# Fitting a helical minibinder to 7,8-dihydroneopterin aldolase

A surface that mixes aromatic rings, charged side chains and exposed backbone poses an awkward chemical problem. A binder has to cover the greasy parts while offering partners to the polar groups that lose their water. The site considered here, on 7,8-dihydroneopterin aldolase from a Gemmatimonadota bacterium, presented that mixture to a 75-residue, three-helix minibinder.

Every structure and outcome below was computed, and none was measured.

Target sequence: MCEISPLQSRNRPCHHPTGLSRSRTARATGRRIRGRSGQLAIYSKPLDLTHGIVNISTMTNDVLRIKNMAFYGYHGLFEEEAKLGQKFEVDVEIYGNFRGFAHNNTSQSVDYPRVCKIVEQVVTGERFGLVEALADRIADVLQSELGLSKLLVRVRKPNPPVSVNFDGVEVEVRRET

Starting binder: MRYTEEDRRAQREGWRALWFVERYGPGSPEENAEARRHLRRYIRILEELADSVSPDYAAAARRWIAEARRALRRL

Predicted structure:
């Protein structure tokens, strides 16, 4: 069981686990609209730029990011990992449409405290040999418990007990129904 | 060495104390006393484990012990 001390619940500065040079610009991903193809009717008429497309991809693809949840865990194939333990980090991204939340209507909002609790329960209460399996399991439980249709889970071993000098390993699992 | 679920819980508590001290530094006297207890127990467990694992894992344990000792010096 992971307990959060009262100190951790106090008002604290925002934490940015990545180098922070990574802005949200890398997340401008929802647009798959092919462009304005105004080129296709060159001889007879201009391309219809408003043809609908079709596209669901023109709708918003807003995201809630829960960044760098840190745990001490015992996942791994080797006996030493089971004894020594190591740090694990988890990111969760939940995609949706957040327009119209101006009146604090919580009935459709993401319950991120519950997301954090589910992640903690899986990471500290179950055990896997492969980080891919841990990430897959977190995604499964989040989808089944919360009904989430589009999400991403990253799991990291930032300091694995190996002799190589690197920033560890990370797996990313994506789900969309 | 016998390694129990109580030892695993103590490792998690010690690591959590280490994480908190590295991020936020010392707290109240009561908080610091609790953190010292958790960090010292964490170090003891890692020292015992380092004697019973392969050289690569022992080196990892020693690195984590050093981090915990640095945190103790800040308290």
């Amino acid at each position: 069981m992971c307990e959060i001390s009262p100190l951790q619940s106090r008002n604290r500065p925002c934490h940015h686990p990545t180098g922070l040079s990574r802005s949200r610009t890398a997340r401008a991903t929802g647009r798959r609209i092919r462009g304005r193809s105004g080129q296709l009717a060159i001889y007879s008429k201009p391309l219809d730029l408003t043809h609908g497309i079709v596209n669901i991809s023109t709708m918003t693809n807003d995201v809630l990011r829960i960044k760098n949840m840190a745990f001490y865990g015992y996942h791994g194939l080797f006996e030493e990992e089971a004894k020594l333990g190591q740090k694990f980090e988890v990111d969760v991204e939940i995609y949706g449409n957040f327009r119209g939340f101006a009146h604090n209507n919580t009935s459709q909002s993401v319950d991120y405290p519950r997301v954090c609790k589910i992640v903690e329960q899986v990471v500290t209460g179950e055990r896997f040999g492969l980080v891919e399996a841990l990430a897959d399991r977190i995604a499964d439980v989040l989808q089944s418990e919360l009904g989430l249709s589009k999400l991403l889970v990253r799991v990291r071993k930032p300091n694995p007990p190996v002799s190589v000098n690197f920033d560890g390993v990370e797996v990313e699992v994506r789900r969309e129904t | 060495m016998r390694y129990t679920e109580e030892d695993r819980r103590a490792q998690r508590e010690g690591w959590r104390a280490l994480w908190f001290v590295e991020r936020y530094g010392p707290g109240s006297p009561e908080e610091n006393a609790e953190a010292r207890r958790h960090l010292r127990r964490y170090i003891r467990i890692l020292e015992e484990l380092a004697d019973s694992v392969s050289p690569d894992y022992a080196a990892a344990a020693r690195r984590w012990i050093a981090e915990a000792r640095r945190a103790l010096r800040r308290l």

Each variant was built on, and compared with, the best design up to that point, called the reference.

## R8L/Y57H

Binder Arg8, in helix 1, lay against target Tyr74 and hydrogen-bonded to it and to the Ala82 backbone. Binder Tyr57, in helix 3, touched target Glu80, Glu81, Leu84 and Pro161. R8L/Y57H was predicted to weaken binding and was dropped.

The variant could not be placed reliably on the target. Either substitution might have removed useful contacts, but their effects could not be separated.

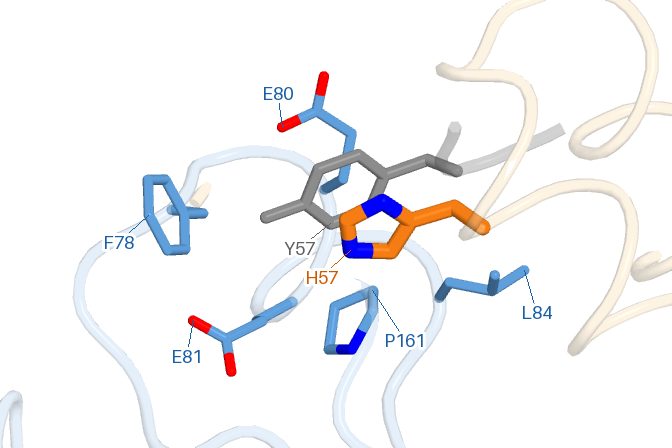
Y57H, with the old side chain in gray, the new one in orange, and target Phe78, Glu80, Glu81, Leu84 and Pro161 in blue. The close-ups each come from a single predicted structure, whose polar contacts are dashed; the text follows the consensus of the predictions, so the two can differ.

## R12I/R23M

In binder helix 1, Arg12 rested on target Tyr72, while Arg23 had no consistent partner. With R12I/R23M, predicted affinity decreased relative to the reference, which stayed in place. No trustworthy bound arrangement emerged, so contacts could not explain the loss.

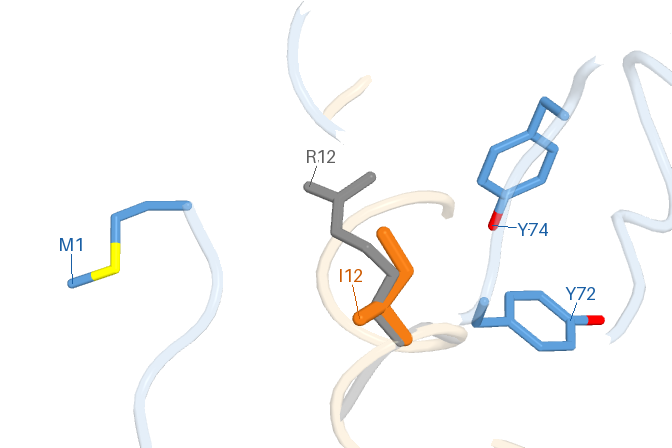
R12I overlaid on the earlier design's pose, with target Met1, Tyr72 and Tyr74.

## W64Y

Binder Trp64, in helix 3, covered target Leu84, Gly85 and Gln86. With tyrosine there, binding was expected to be better, and W64Y entered the reference.

The tyrosine still touched target Gln86 and added a hydrogen bond to the Lys87 backbone. The binder shifted, and its Gln11 gained a bond to the backbone of target Lys83. A smaller ring tipped with a hydroxyl probably suited this stretch of accessible backbone.

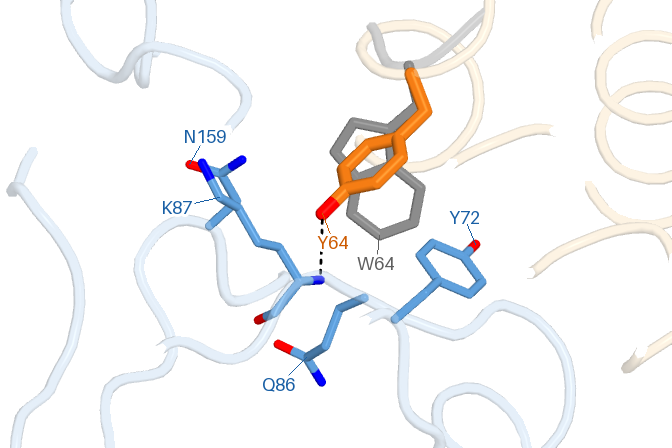
W64Y with target Tyr72, Gln86, Lys87 and Asn159, the old binder overlaid on the new pose.

## R12Q/F20L

This helix 1 pair replaced binder Arg12, which leaned on target Tyr72, and binder Phe20, which made no lasting contact. Computed affinity went up, and both substitutions were kept.

The new Gln12 hydrogen-bonded to the backbone of target Tyr72 and touched Tyr74. Binder Leu20 remained unengaged, and in the adjusted pose binder Arg8 lost its bond to target Ala82. An amide pairs well with backbone, making glutamine a plausible contributor, though it was never tested alone.

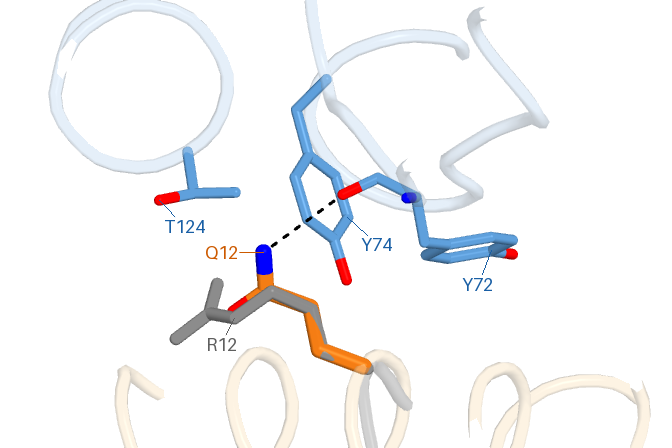
R12Q with target Tyr72, Tyr74 and Thr124.

## R8K

Binder Arg8 still lay against target Tyr74 and bonded to it through its own backbone. R8K was predicted to leave binding about unchanged and was not adopted.

Lysine preserved those contacts, suggesting that they did not need arginine's guanidinium group. A hydrogen bond from binder Tyr42 to target Tyr72 disappeared without evident cost.

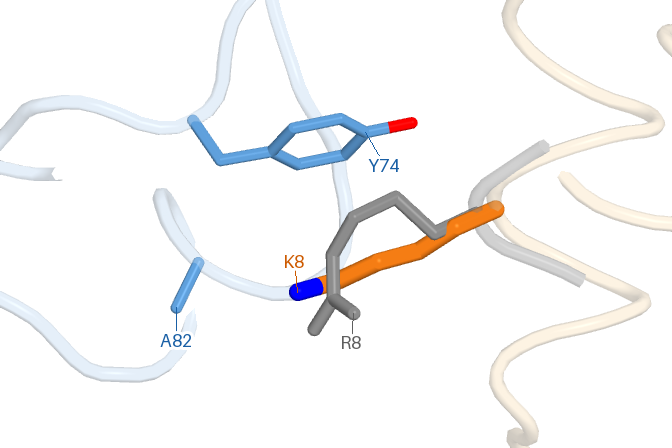
R8K with target Tyr74 and Ala82.

## V53L

Binder Val53, in the loop between helices 2 and 3, touched target Glu80. With V53L, predicted affinity increased, and this variant became the reference.

Leucine reached target Leu84 as well as Glu80, so extra hydrophobic contact may have helped. The binder also moved. Its Glu5 formed a salt bridge with target Arg127 and its Arg8 settled against the same residue, while some contacts with target Lys83 and Tyr72 were lost.

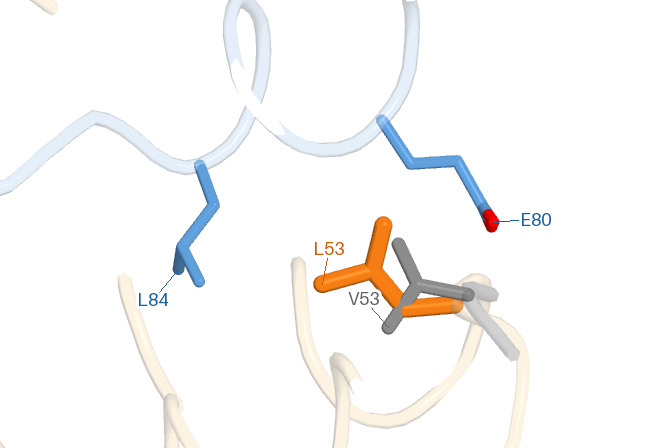
V53L with target Glu80 and Leu84, the old binder overlaid on the new pose.

## E5T

Binder Glu5, in helix 1, supplied that salt bridge to target Arg127. With threonine in its place, binding was expected to be comparable, and the reference kept glutamate.

Thr5 found no regular partner, and binder Arg8 also left target Arg127. Binder Tyr42 and Tyr64 gained contact with target Tyr72 and Asn159, respectively. Either the bridge was worth little, as is common for exposed ion pairs, or these gains offset it.

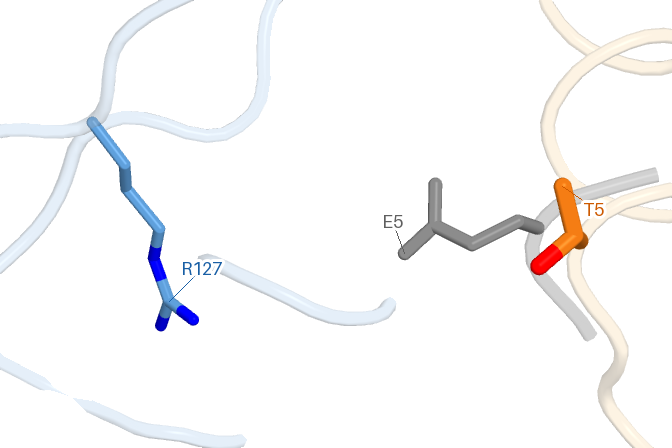
E5T with target Arg127.

## L53E

Binder Leu53 sat against target Glu80 and Leu84. On its replacement with glutamate, computed affinity fell sharply, so leucine stayed.

The glutamate formed a salt bridge with target Lys83 but gave up leucine's packing, and the displaced binder lost contacts with target Tyr74 and Arg127. A carboxylate was probably a poor match for a spot between an acid and a hydrophobic side chain, even with a lysine in reach.

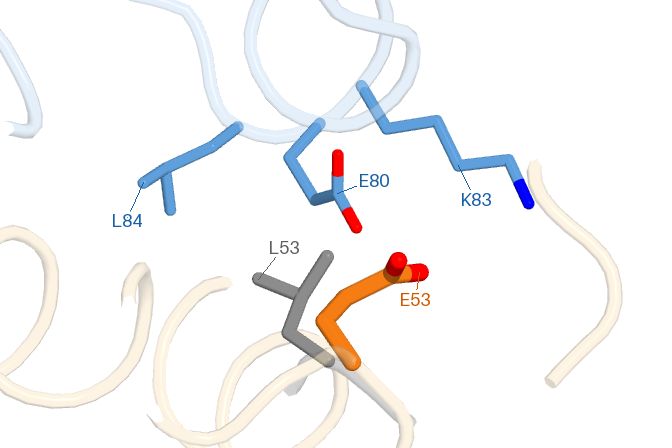
L53E with target Glu80, Lys83 and Leu84.

## Y42F

Binder Tyr42, in helix 2, only grazed target Tyr72 in the reference. Y42F, which removed its hydroxyl, was predicted to weaken binding greatly and was discarded.

Phenylalanine made equally faint contact. As the pose changed, binder Gln11 lost a hydrogen bond to target Tyr72 and binder Ala60 left target Pro161, although new packing appeared at target Lys83 and Leu84. The hydroxyl may have helped orient the binder, but local contacts did not explain so large a loss.

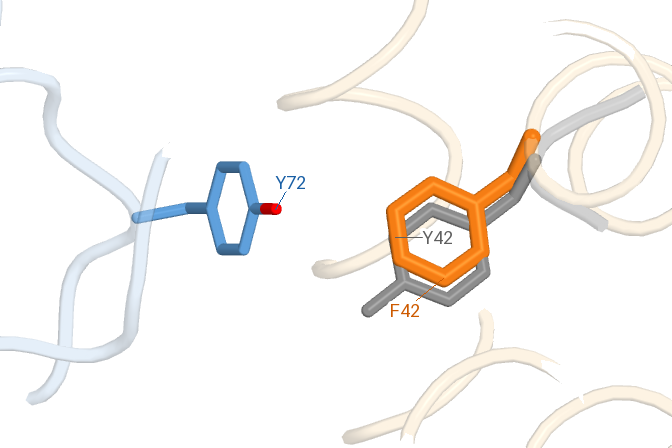
Y42F with target Tyr72.

## L46A

Binder Leu46, also in helix 2, brushed target Tyr72 and Leu84. With L46A, predicted affinity rose relative to the reference, and the substitution was carried forward.

Alanine had no persistent target contact, but the binder resettled. Its Tyr42 hydrogen-bonded to target Tyr72, and its Tyr3 and Gln11 regained contacts with target Lys83. The bond from binder Gln11 to target Tyr72 was lost, along with the bridge and packing at target Arg127. Removing bulk may have let neighbouring residues seat better.

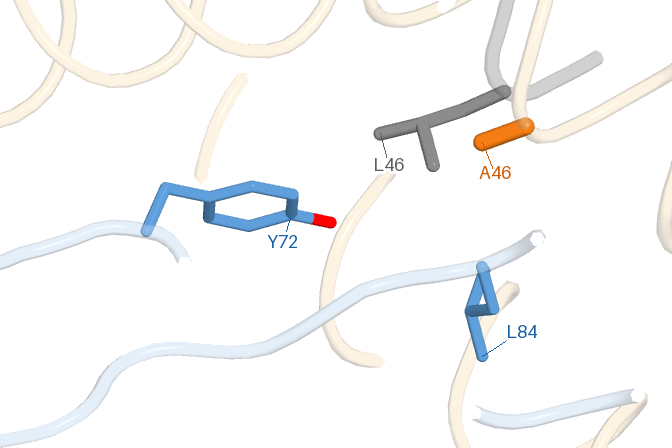
L46A with target Tyr72 and Leu84.

## E34R

Binder Glu34, in helix 2, had no stable contact with the target. With its charge reversed by E34R, binding was expected to be similar, and the reference stood. Arginine found no partner either, probably because it lay too far from the interface.

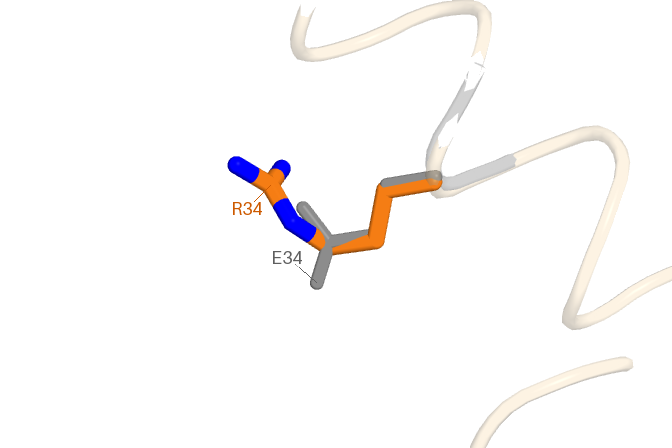
E34R, the old binder overlaid on the new pose, with no target residue near enough to draw.

## A61F

Binder Ala61, in helix 3, nestled against target Leu84. With phenylalanine there, computed affinity dropped steeply, and alanine was retained.

The variant had no dependable pose to inspect. A likely explanation was that the space accommodated a methyl group but not an added ring.

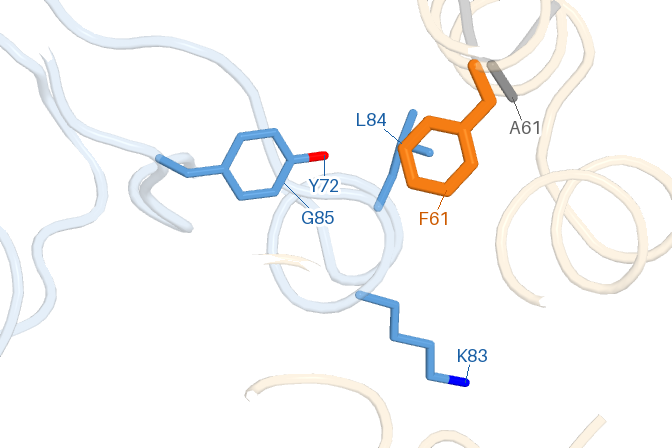
A61F overlaid on the earlier design's pose, with target Tyr72, Lys83, Leu84 and Gly85.

## S28T

Binder Ser28, in the loop after helix 1, made no sustained target contact. S28T was predicted to leave binding essentially unchanged and was not kept. Threonine was similarly unengaged, so its extra methyl presumably had nothing to act on.

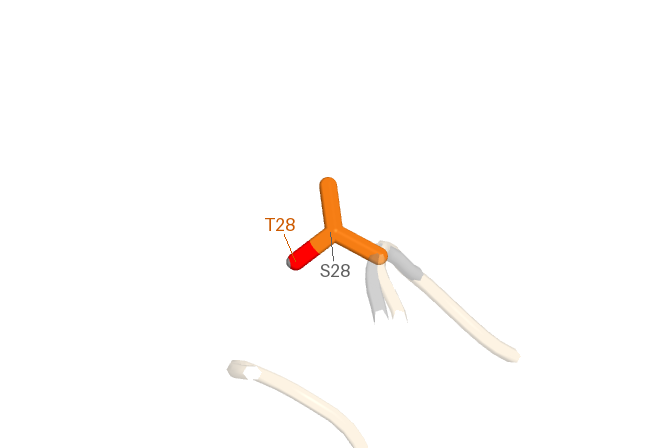
S28T, the old binder overlaid on the new pose, with no target residue within drawing range.

## R63Q

Binder Arg63, in helix 3, hydrogen-bonded to target Asn159 and the Pro160 backbone. With R63Q, predicted affinity decreased greatly relative to the reference, so arginine remained.

Glutamine lost those bonds and merely skimmed target Leu7. The binder shifted, breaking the bond between its Ser54 and target Glu80. Arginine's length and hydrogen-bond donors were probably needed to engage this target loop.

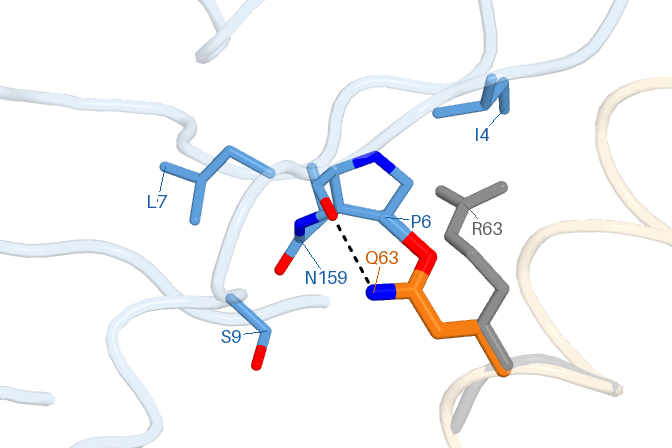
R63Q with target Ile4, Pro6, Leu7, Ser9 and Asn159, the old binder overlaid on the new pose.

## Y3Q/Y57W

Binder Tyr3, in the N-terminal loop, lay along target Lys83 and bonded to its backbone. Binder Tyr57 touched target Phe78, Glu80, Glu81 and Pro161. With Y3Q/Y57W, binding was expected to be poorer, and neither substitution was kept.

Gln3 still touched target Lys83 but lost the hydrogen bond, while Trp57 no longer reached target Phe78. In the altered pose, binder Ser54 and Tyr64 also lost their respective bond to target Glu80 and packing on target Asn159. Either substitution could have been responsible.

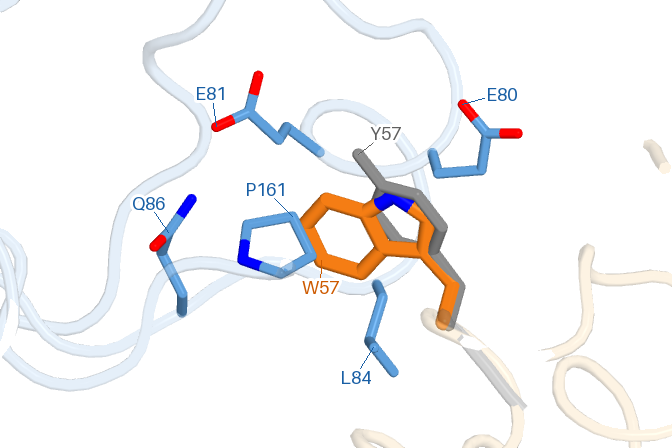
Y57W with target Glu80, Glu81, Leu84, Gln86 and Pro161, the old binder overlaid on the new pose.

## R12Q/F20L/L46A/V53L/W64Y

The best design overall carried these five substitutions and was predicted to bind far better than the start, with a confidently modelled interface.

Final binder: MRYTEEDRRAQQEGWRALWLVERYGPGSPEENAEARRHLRRYIRIAEELADSLSPDYAAAARRYIAEARRALRRL

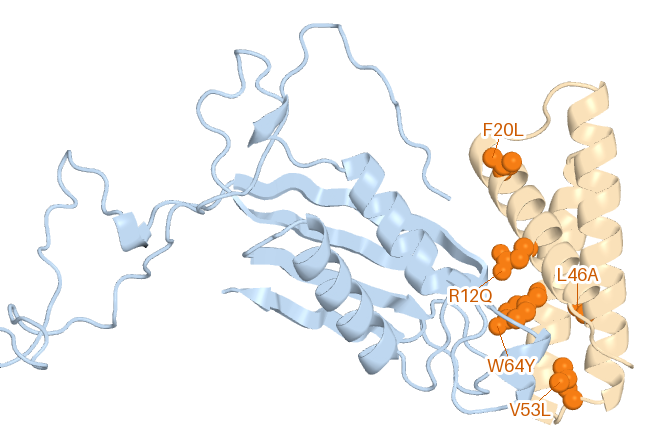
The whole final complex, with the target in pale blue, the binder in pale orange and side chains that differ from the start as orange spheres.

## What this target wants from a binder

Around target Tyr72 and Tyr74, the predictions favored aromatic packing combined with hydrogen bonds. Binder Trp15 supplied a broad ring, Gln11 and Gln12 offered amides to the target backbone, and position 42 strongly preferred tyrosine to phenylalanine. Trp15 and Gln11 were never varied, so their roles rested on modelled contacts alone.

Along the target helix from Glu80 to Leu84, the favored binder packed with Leu49, Leu53, Tyr3 and Tyr57, though those tyrosines were only changed in paired substitutions. Near target Gln86 and the Asn159 loop, the predictions preferred side chains able to bond to backbone, namely arginine at binder position 63 and tyrosine at 64.

The substitutions tried singly at binder positions 5, 8, 28 and 34 made little predicted difference. The things to avoid on the binder, according to the predictions, were an acid at 53, loss of the hydroxyl at 42, a shorter neutral side chain at 63, and bulk at 46 or 61, where alanine fared better.